# Designing a minibinder against GemA

The target is the regulatory protein GemA from Enterobacterales, or possibly one domain of it: MTRTDAIQLIHIARSQLALDDETYRTLLGSVVTGKSSCRDMTIVELQSVIKALEAKGFKSKPRSSARRRMSSPSAVSKKVRAVWRAMLSDGFIRDGSDAALDRYVQRQTRLRNGGAGVATLEWLRAEAEDNLLESLKQWHIREMKKALHAHNLRLPVNPRSGDAYRDYDTICWAFSEAAKAWK

The starting design is a minibinder of 73 residues: SEFERLVEKLFEYIKPLVRAELPKLKTEDDFEEEFYFIFYATLYNLGYNAKDFPDLFERLYREMYREWREIMQ

The two are predicted to dock like this:
């Protein structure tokens, strides 16, 4: 853990615990006598402050170690863009530009982040990227069902079980087959 | 580039949040603590890793410190 990491965590904890300035400064002085700011604290002193904040209920959000390896937007971002292009191709969105996708990202992430959205797809955290992708897939499925209903059609079901398909890629295939009826 | 556009958007978003607090800050330590708080908490709440934005940090710190010093004169 670097000094920068420690300072970042401390200030995230201030926000999560809603500490007013007086309470925060009192906590610093109780952990490190004579210091009322992080400015001149050693890494060991900063770690002691973090432990004191944890004792007051601060919980750093668990990082998905399997998914948070120097966050790379390329893999999930590629899938998001593929779904966005499919929605454009199917006629369900009018604007397939990166700017339109960025607005969708900002709107979807704003609700999860207490009103502050993430500005672009490229900078989403890994778990937020997965949630966005799933939301976009569900929107696409809803539009496909609406389009079929408008033509008095339904998605094909599994002929052996009679059950609806649940896999997104299979649903897209089934839509493409059913849509042949009006093309 | 899209990254440079993002940095400019973040700069313009965070700047007024810091600026609003400047008149309340009495010491250099007060300025530094409040700047760190607003910068790190805001980026975290927006879903960003602050470590990806060292130039944003330096640029914003320098500009807000200058404004704060003008208030304190």

The binder's second helix lies across a helical face of the target that includes I7, Q8, H11, I12, R14, S15, Y24 and R25. Beside this face are a target loop carrying S37, C38 and R39, and a target stretch running from T109 to A128. Every mutation below is in the binder.

None of these binders has been made or assayed, so all structures and binding effects are predictions.

## E33A

Problem. Binder E33, in helix 2, hydrogen-bonds to target Y24 and the C38 backbone, and rests against target R25 and S37. Indicate the direction of any predicted change in binding for the E33A variant.

Solution. Downward: predicted binding deteriorates greatly, and the binder cannot be placed reliably. Alanine has no carboxylate, so losing those hydrogen bonds is the likely cause. The starting design remains the best design so far.

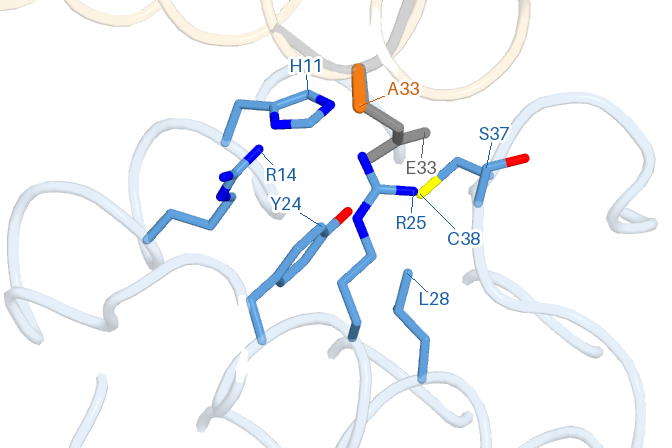
E33A near target Y24, R25 and C38, with the old side chain gray, the new one orange and target residues blue. Dashes in these pictures mark polar contacts in a single prediction; a bond that most other predictions lack is treated as absent in the text.

## E33Q

Problem. Glutamine keeps the length with which E33 reaches target Y24 and C38, but is neutral. In the computational model, does E33Q tighten or loosen the complex?

Solution. It loosens the modelled complex severely, leaving no dependable pose. Size is evidently not enough. The position probably needs two hydrogen-bond acceptors, a negative charge near target R25, or both.

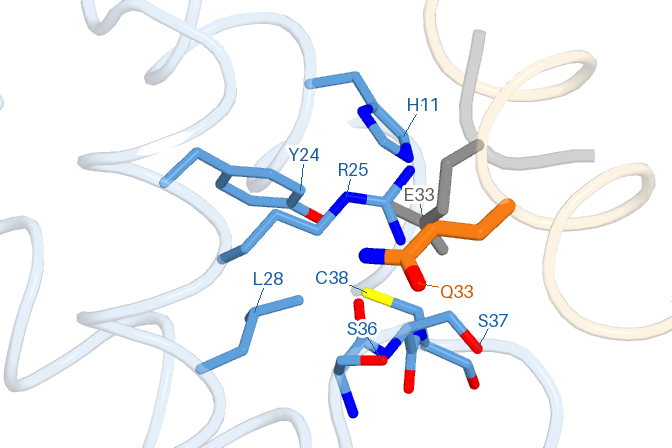
E33Q with target Y24, R25, S37 and C38.

## E33G

Problem. Glycine removes the side chain that E33 extends toward target Y24, R25, S37 and C38. Say whether E33G raises predicted binding.

Solution. It doesn't; predicted binding falls steeply, and the binder's position becomes uncertain. Glycine presumably forfeits the same bonds as alanine and may also destabilize the helix.

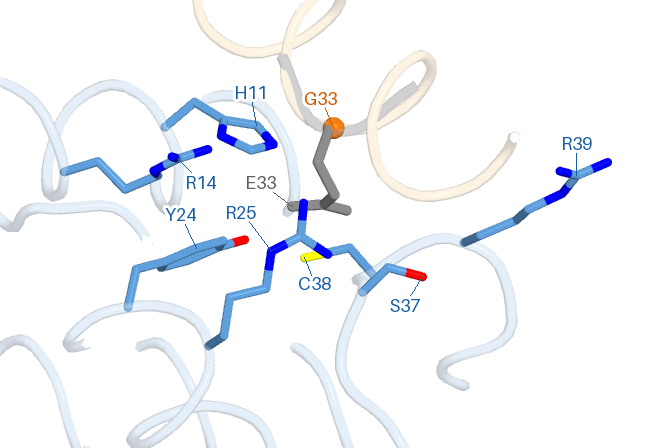
E33G with target Y24, R25, S37 and C38.

## G47D

Problem. Binder G47, in the loop after helix 2, only grazes target R125. In your opinion, does G47D push predicted affinity up or down?

Solution. Far down, in the prediction, with no credible placement. An aspartate near an arginine looks attractive, but this loop may lack room for a side chain or need a backbone shape that favors glycine.

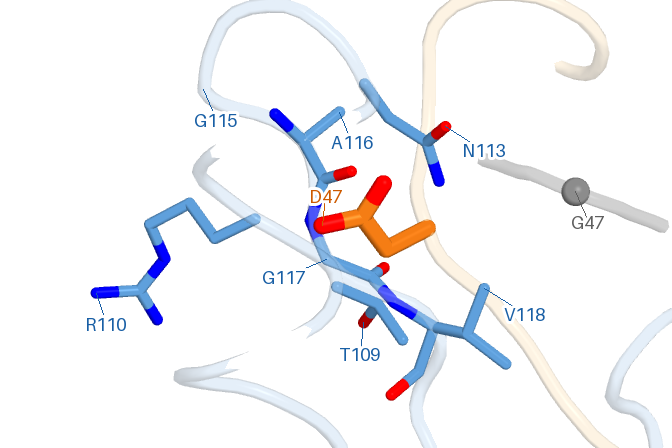
G47D with target T109, R110, N113 and G117.

## E32Y+E33R

Problem. In helix 2, binder E32 lies against target R39 and forms a salt bridge with it, while E33 bonds to target Y24 and C38. Which way does predicted binding move for the E32Y+E33R variant?

Solution. Downward: predicted binding deteriorates sharply, and no reliable pose emerges. R33 brings positive charge toward target R25 and cannot accept glutamate's hydrogen bonds. That could explain the whole loss, so the effect of E32Y is unknown.

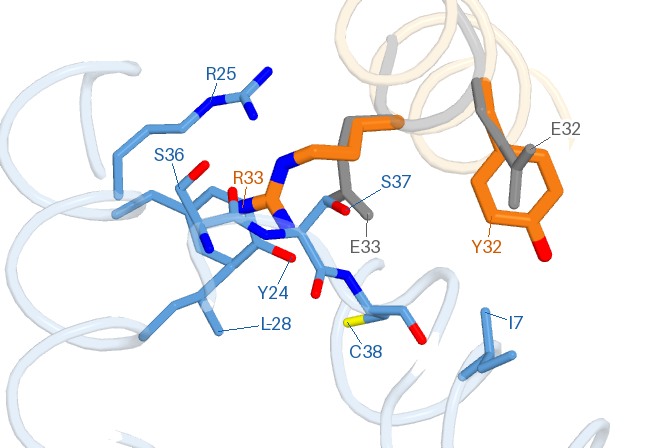
E32Y+E33R with target I7, Y24, R25 and C38.

## Y40L

Problem. Binder Y40, in helix 2, sits against target Q8 and H11. Does Y40L tighten or loosen the modelled complex?

Solution. It loosens the modelled complex greatly, and the binding arrangement is left unresolved. Leucine is hydrophobic, but its shorter, branched side chain probably cannot replace the flat ring against these residues.

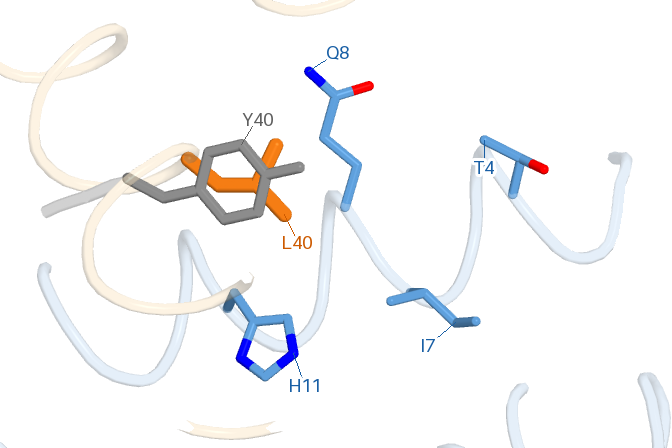
Y40L with target T4, I7, Q8 and H11.

## F37Y+Y40W

Problem. Binder F37, in helix 2, contacts target H11, R14 and S15, and Y40 contacts target Q8 and H11. Say whether F37Y+Y40W raises predicted binding.

Solution. It doesn't; it lowers predicted binding, though less drastically than Y40L, and the pose is again uncertain. Both positions stay aromatic but grow, which may spoil a close fit around target H11. Neither mutation can be blamed individually.

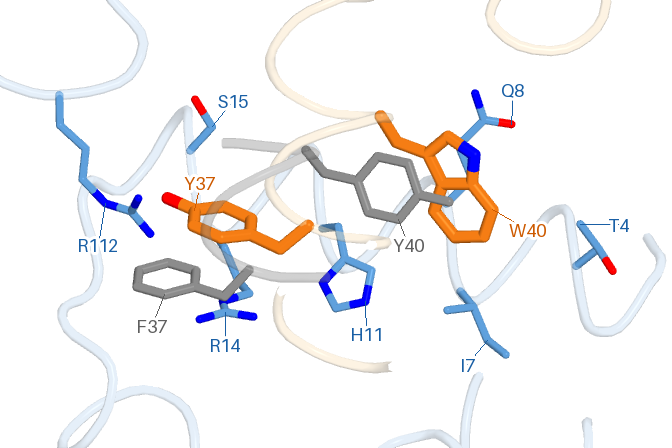
F37Y+Y40W with target Q8, H11, R14 and S15.

## Y40Q

Problem. Glutamine offers a polar amide where the Y40 ring meets target Q8 and H11. Would you expect Y40Q to push affinity up or down?

Solution. Down, by a large predicted margin, with no trustworthy pose. A polar replacement fails as the aliphatic one does, suggesting that tyrosine's particular size and shape matter.

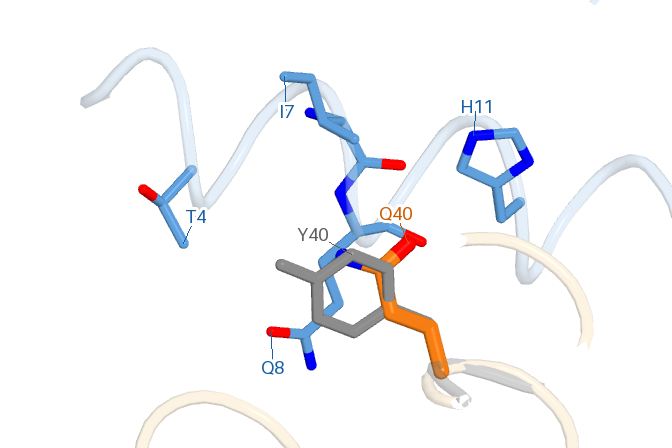
Y40Q with target T4, I7, Q8 and H11.

## E33Y+Y40V

Problem. Binder E33 bonds to target Y24 and C38, and Y40 covers target Q8 and H11. Indicate the direction of any computed change in binding for the E33Y+Y40V variant.

Solution. Downward: computed binding deteriorates badly, and the binder finds no convincing position. The variant gives up both the carboxylate and the ring at 40, and either loss might suffice.

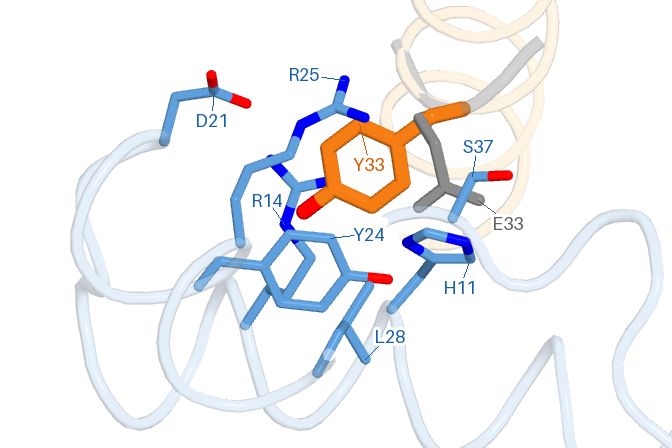
E33Y, from E33Y+Y40V, with target H11, R14, Y24 and R25.

## Y48I

Problem. Binder Y48, in the loop after helix 2, leans on target W123. In the model, does Y48I tighten or loosen the complex?

Solution. Neither; modelled binding is essentially unchanged. I48 still contacts target W123, and binder Y13 picks up a contact with target A119. A nonaromatic hydrophobic group seems adequate here, but with no gain, the starting design is kept.

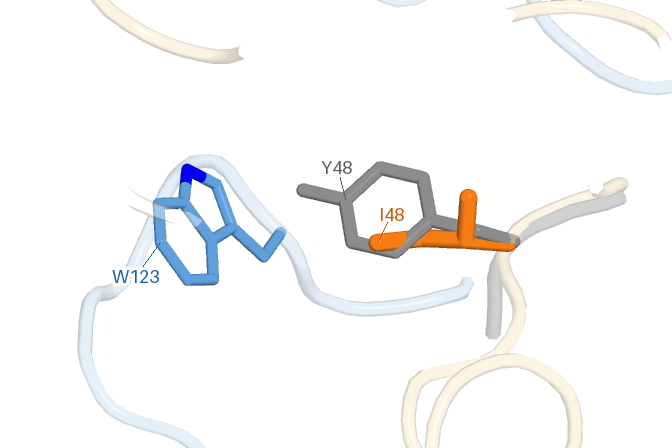
Y48I with target W123.

## D52N

Problem. Binder D52 lies in a loop and has no persistent contact with the target. Say whether D52N raises predicted binding.

Solution. It doesn't; predicted binding is about flat, and the mutation is not kept. N52 makes no lasting contact either. Binder L6 and Y48 lose their contacts with target W123, which suggests these contribute little in this pose.

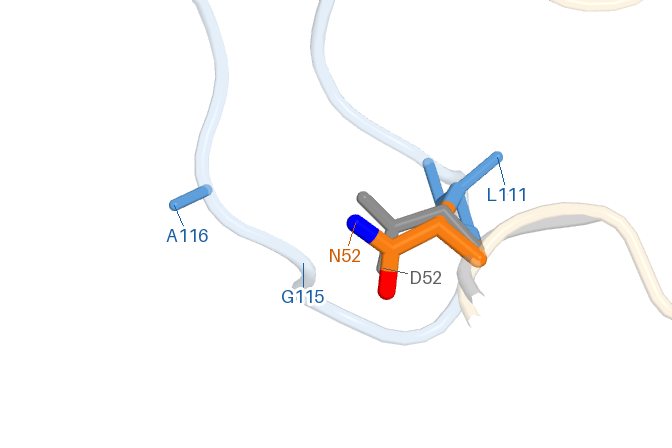
D52N with target L111, G115 and A116.

## F3N+E33S

Problem. Binder F3, in helix 1, makes no regular target contact, whereas E33 bonds to target Y24 and C38. What is your view: does F3N+E33S push predicted affinity up or down?

Solution. Steeply down, in the prediction, with no dependable placement. Serine can hydrogen-bond, but is short and uncharged. The earlier losses at 33 make it the likelier cause, although F3N is not tested alone.

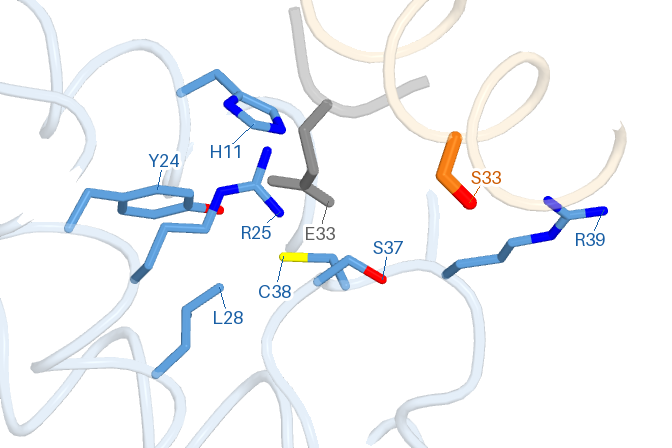
E33S, from F3N+E33S, with target Y24, R25, S37 and C38.

## E33H

Problem. Histidine puts a polar ring where E33 meets target Y24, R25, S37 and C38. Give the direction of any predicted change in binding for the E33H variant.

Solution. Downward: predicted binding deteriorates greatly, and the pose cannot be trusted. Like the other replacements, histidine presumably cannot reproduce the charge and bonding geometry of glutamate.

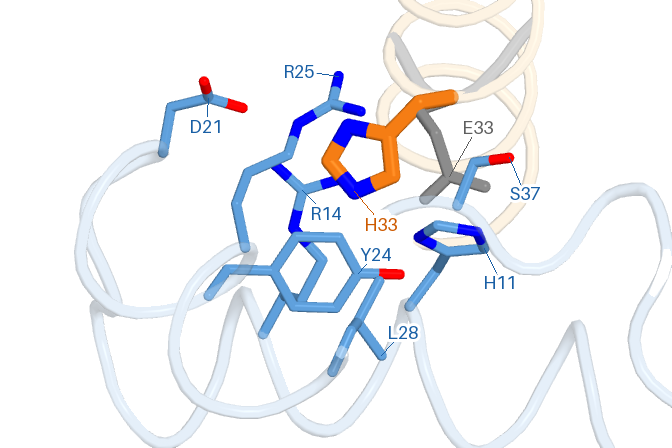
E33H with target R14, Y24, R25 and S37.

## G47Q

Problem. Glutamine adds a neutral side chain where binder G47 brushes target R125. Does G47Q tighten or loosen the computed complex?

Solution. It loosens the computed complex severely, leaving the binder's position unsettled. Since aspartate fails too, crowding or backbone strain is a better explanation than charge.

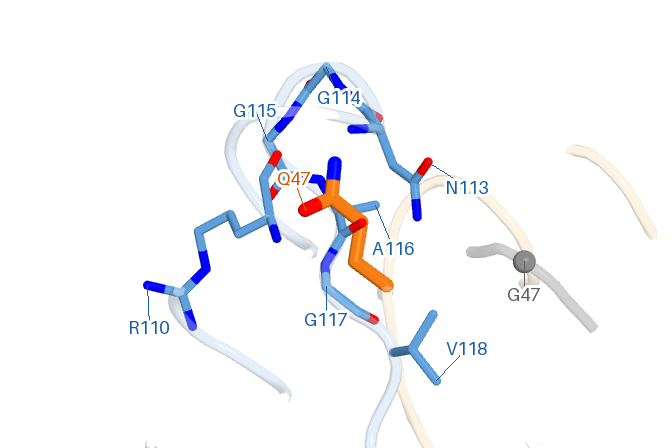
G47Q with target R110, N113, A116 and G117.

## Y36L

Problem. Binder Y36, in helix 2, rests on target I7 and H11. Say whether Y36L raises predicted binding.

Solution. It does: predicted binding improves. L36 touches target I7 and H11 only lightly, and the pose shifts. The contacts alone do not explain the gain, though a smaller side chain may let the helix settle more favorably. This variant becomes the best design so far.

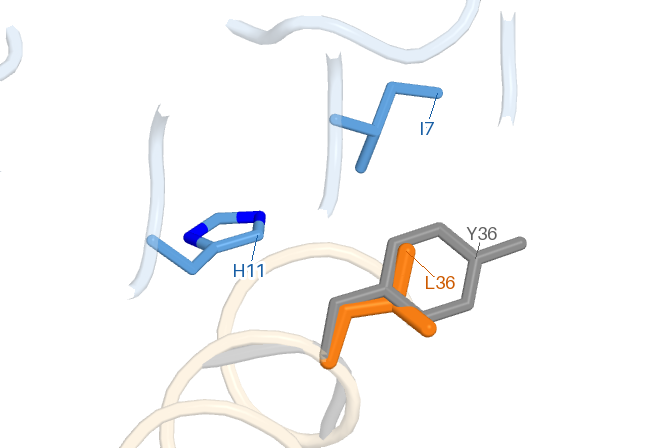
Y36L with target I7 and H11.

## Y13W+L46A

Problem. In the design carrying Y36L, neither binder Y13 in helix 1 nor L46 in helix 2 holds a steady target contact. In your judgment, does adding Y13W+L46A push predicted affinity up or down?

Solution. Up, in the prediction. W13 hydrogen-bonds to the backbone of target G117 and lies against target G117, V118 and W123. The A46 backbone hydrogen-bonds to that of target R125. The pose shifts again, adding contacts from binder L17 to target A116, binder A41 to target L111, and binder E32 to target R39.

Tryptophan offers a broad surface and a ring NH, while alanine may allow a closer backbone approach. Their contributions cannot be separated, and both join the best design so far.

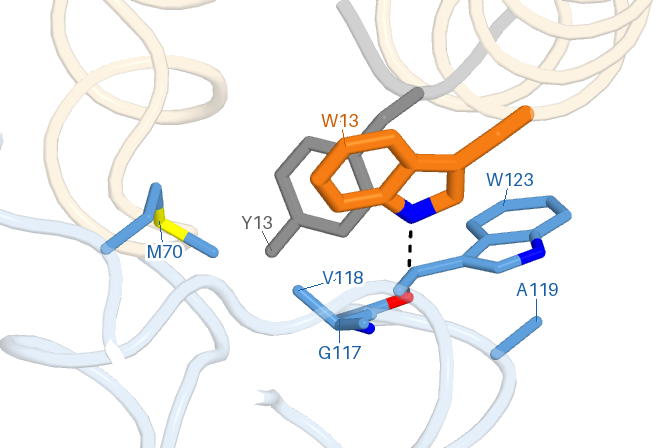
Y13W, from Y13W+L46A, with target G117, V118 and W123.

## E32W

Problem. In the design carrying Y36L+Y13W+L46A, binder E32 lies against target R39 but no longer forms its original salt bridge. Indicate the direction of any predicted change in binding when E32W is added.

Solution. Upward: predicted binding improves, and the mutation is kept. W32 contacts target I7 and C38 as well as R39. Binder E33 gains a salt bridge with target R14 and stops packing against C38, while still bonding to its backbone. The large ring probably covers nonpolar surface that glutamate leaves exposed, and may interact favorably with the arginine's charge.

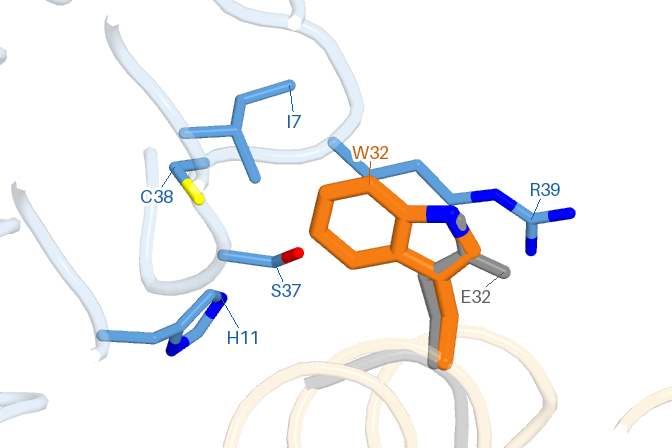
E32W with target I7, C38 and R39.

## What GemA wants from a binder

The best design overall carries Y13W+E32W+Y36L+L46A: SEFERLVEKLFEWIKPLVRAELPKLKTEDDFWEEFLFIFYATLYNAGYNAKDFPDLFERLYREMYREWREIMQ

Its predicted binding is far better than that of the starting design, and its interface is modelled with confidence.

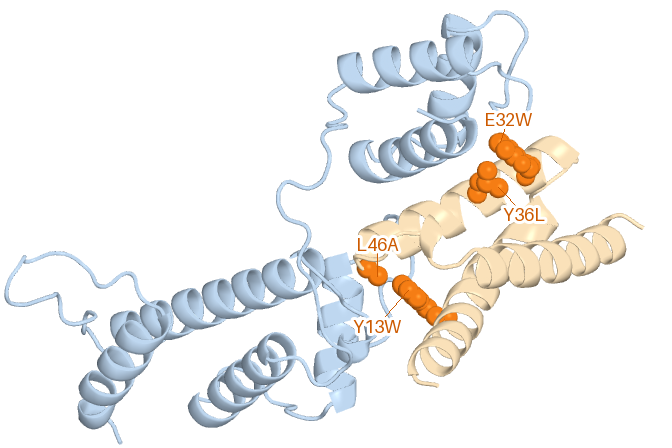
The final complex, with the target pale blue, the binder pale orange and the side chains that differ from the start as orange spheres.

The predictions favor glutamate at binder position 33, where it hydrogen-bonds to target Y24, S37 and the C38 backbone and pairs with target R14. They also favor tyrosine at 40, against target Q8 and H11, and glycine at 47. Every variant that alters one of these three fares worse in the model. Binder F37 sits between the target's helical face and its L111 and R112, but is never mutated alone.

Around this core, the predictions favor side chains sized to their surroundings: leucine over tyrosine at 36, and tryptophan at 32, against target I7, C38 and R39. Tryptophan at 13 and alanine at 46, tested only as a pair, engage the target between G117 and R125. Binder positions 48 and 52 tolerate the one mutation tried at each.

Salt bridges complete the modelled interface, joining binder E21 and E34 to target R112, binder D29 to target R39, binder D30 to target R25, and binder K51 to target D5. Their individual value is untested, as is any cost of having binder D29 near target D40 and binder E34 near target D21.

The predictions argue against removing the carboxylate at 33, trading the ring at 40 for a smaller side chain, enlarging 37 and 40 together, or adding a side chain at 47.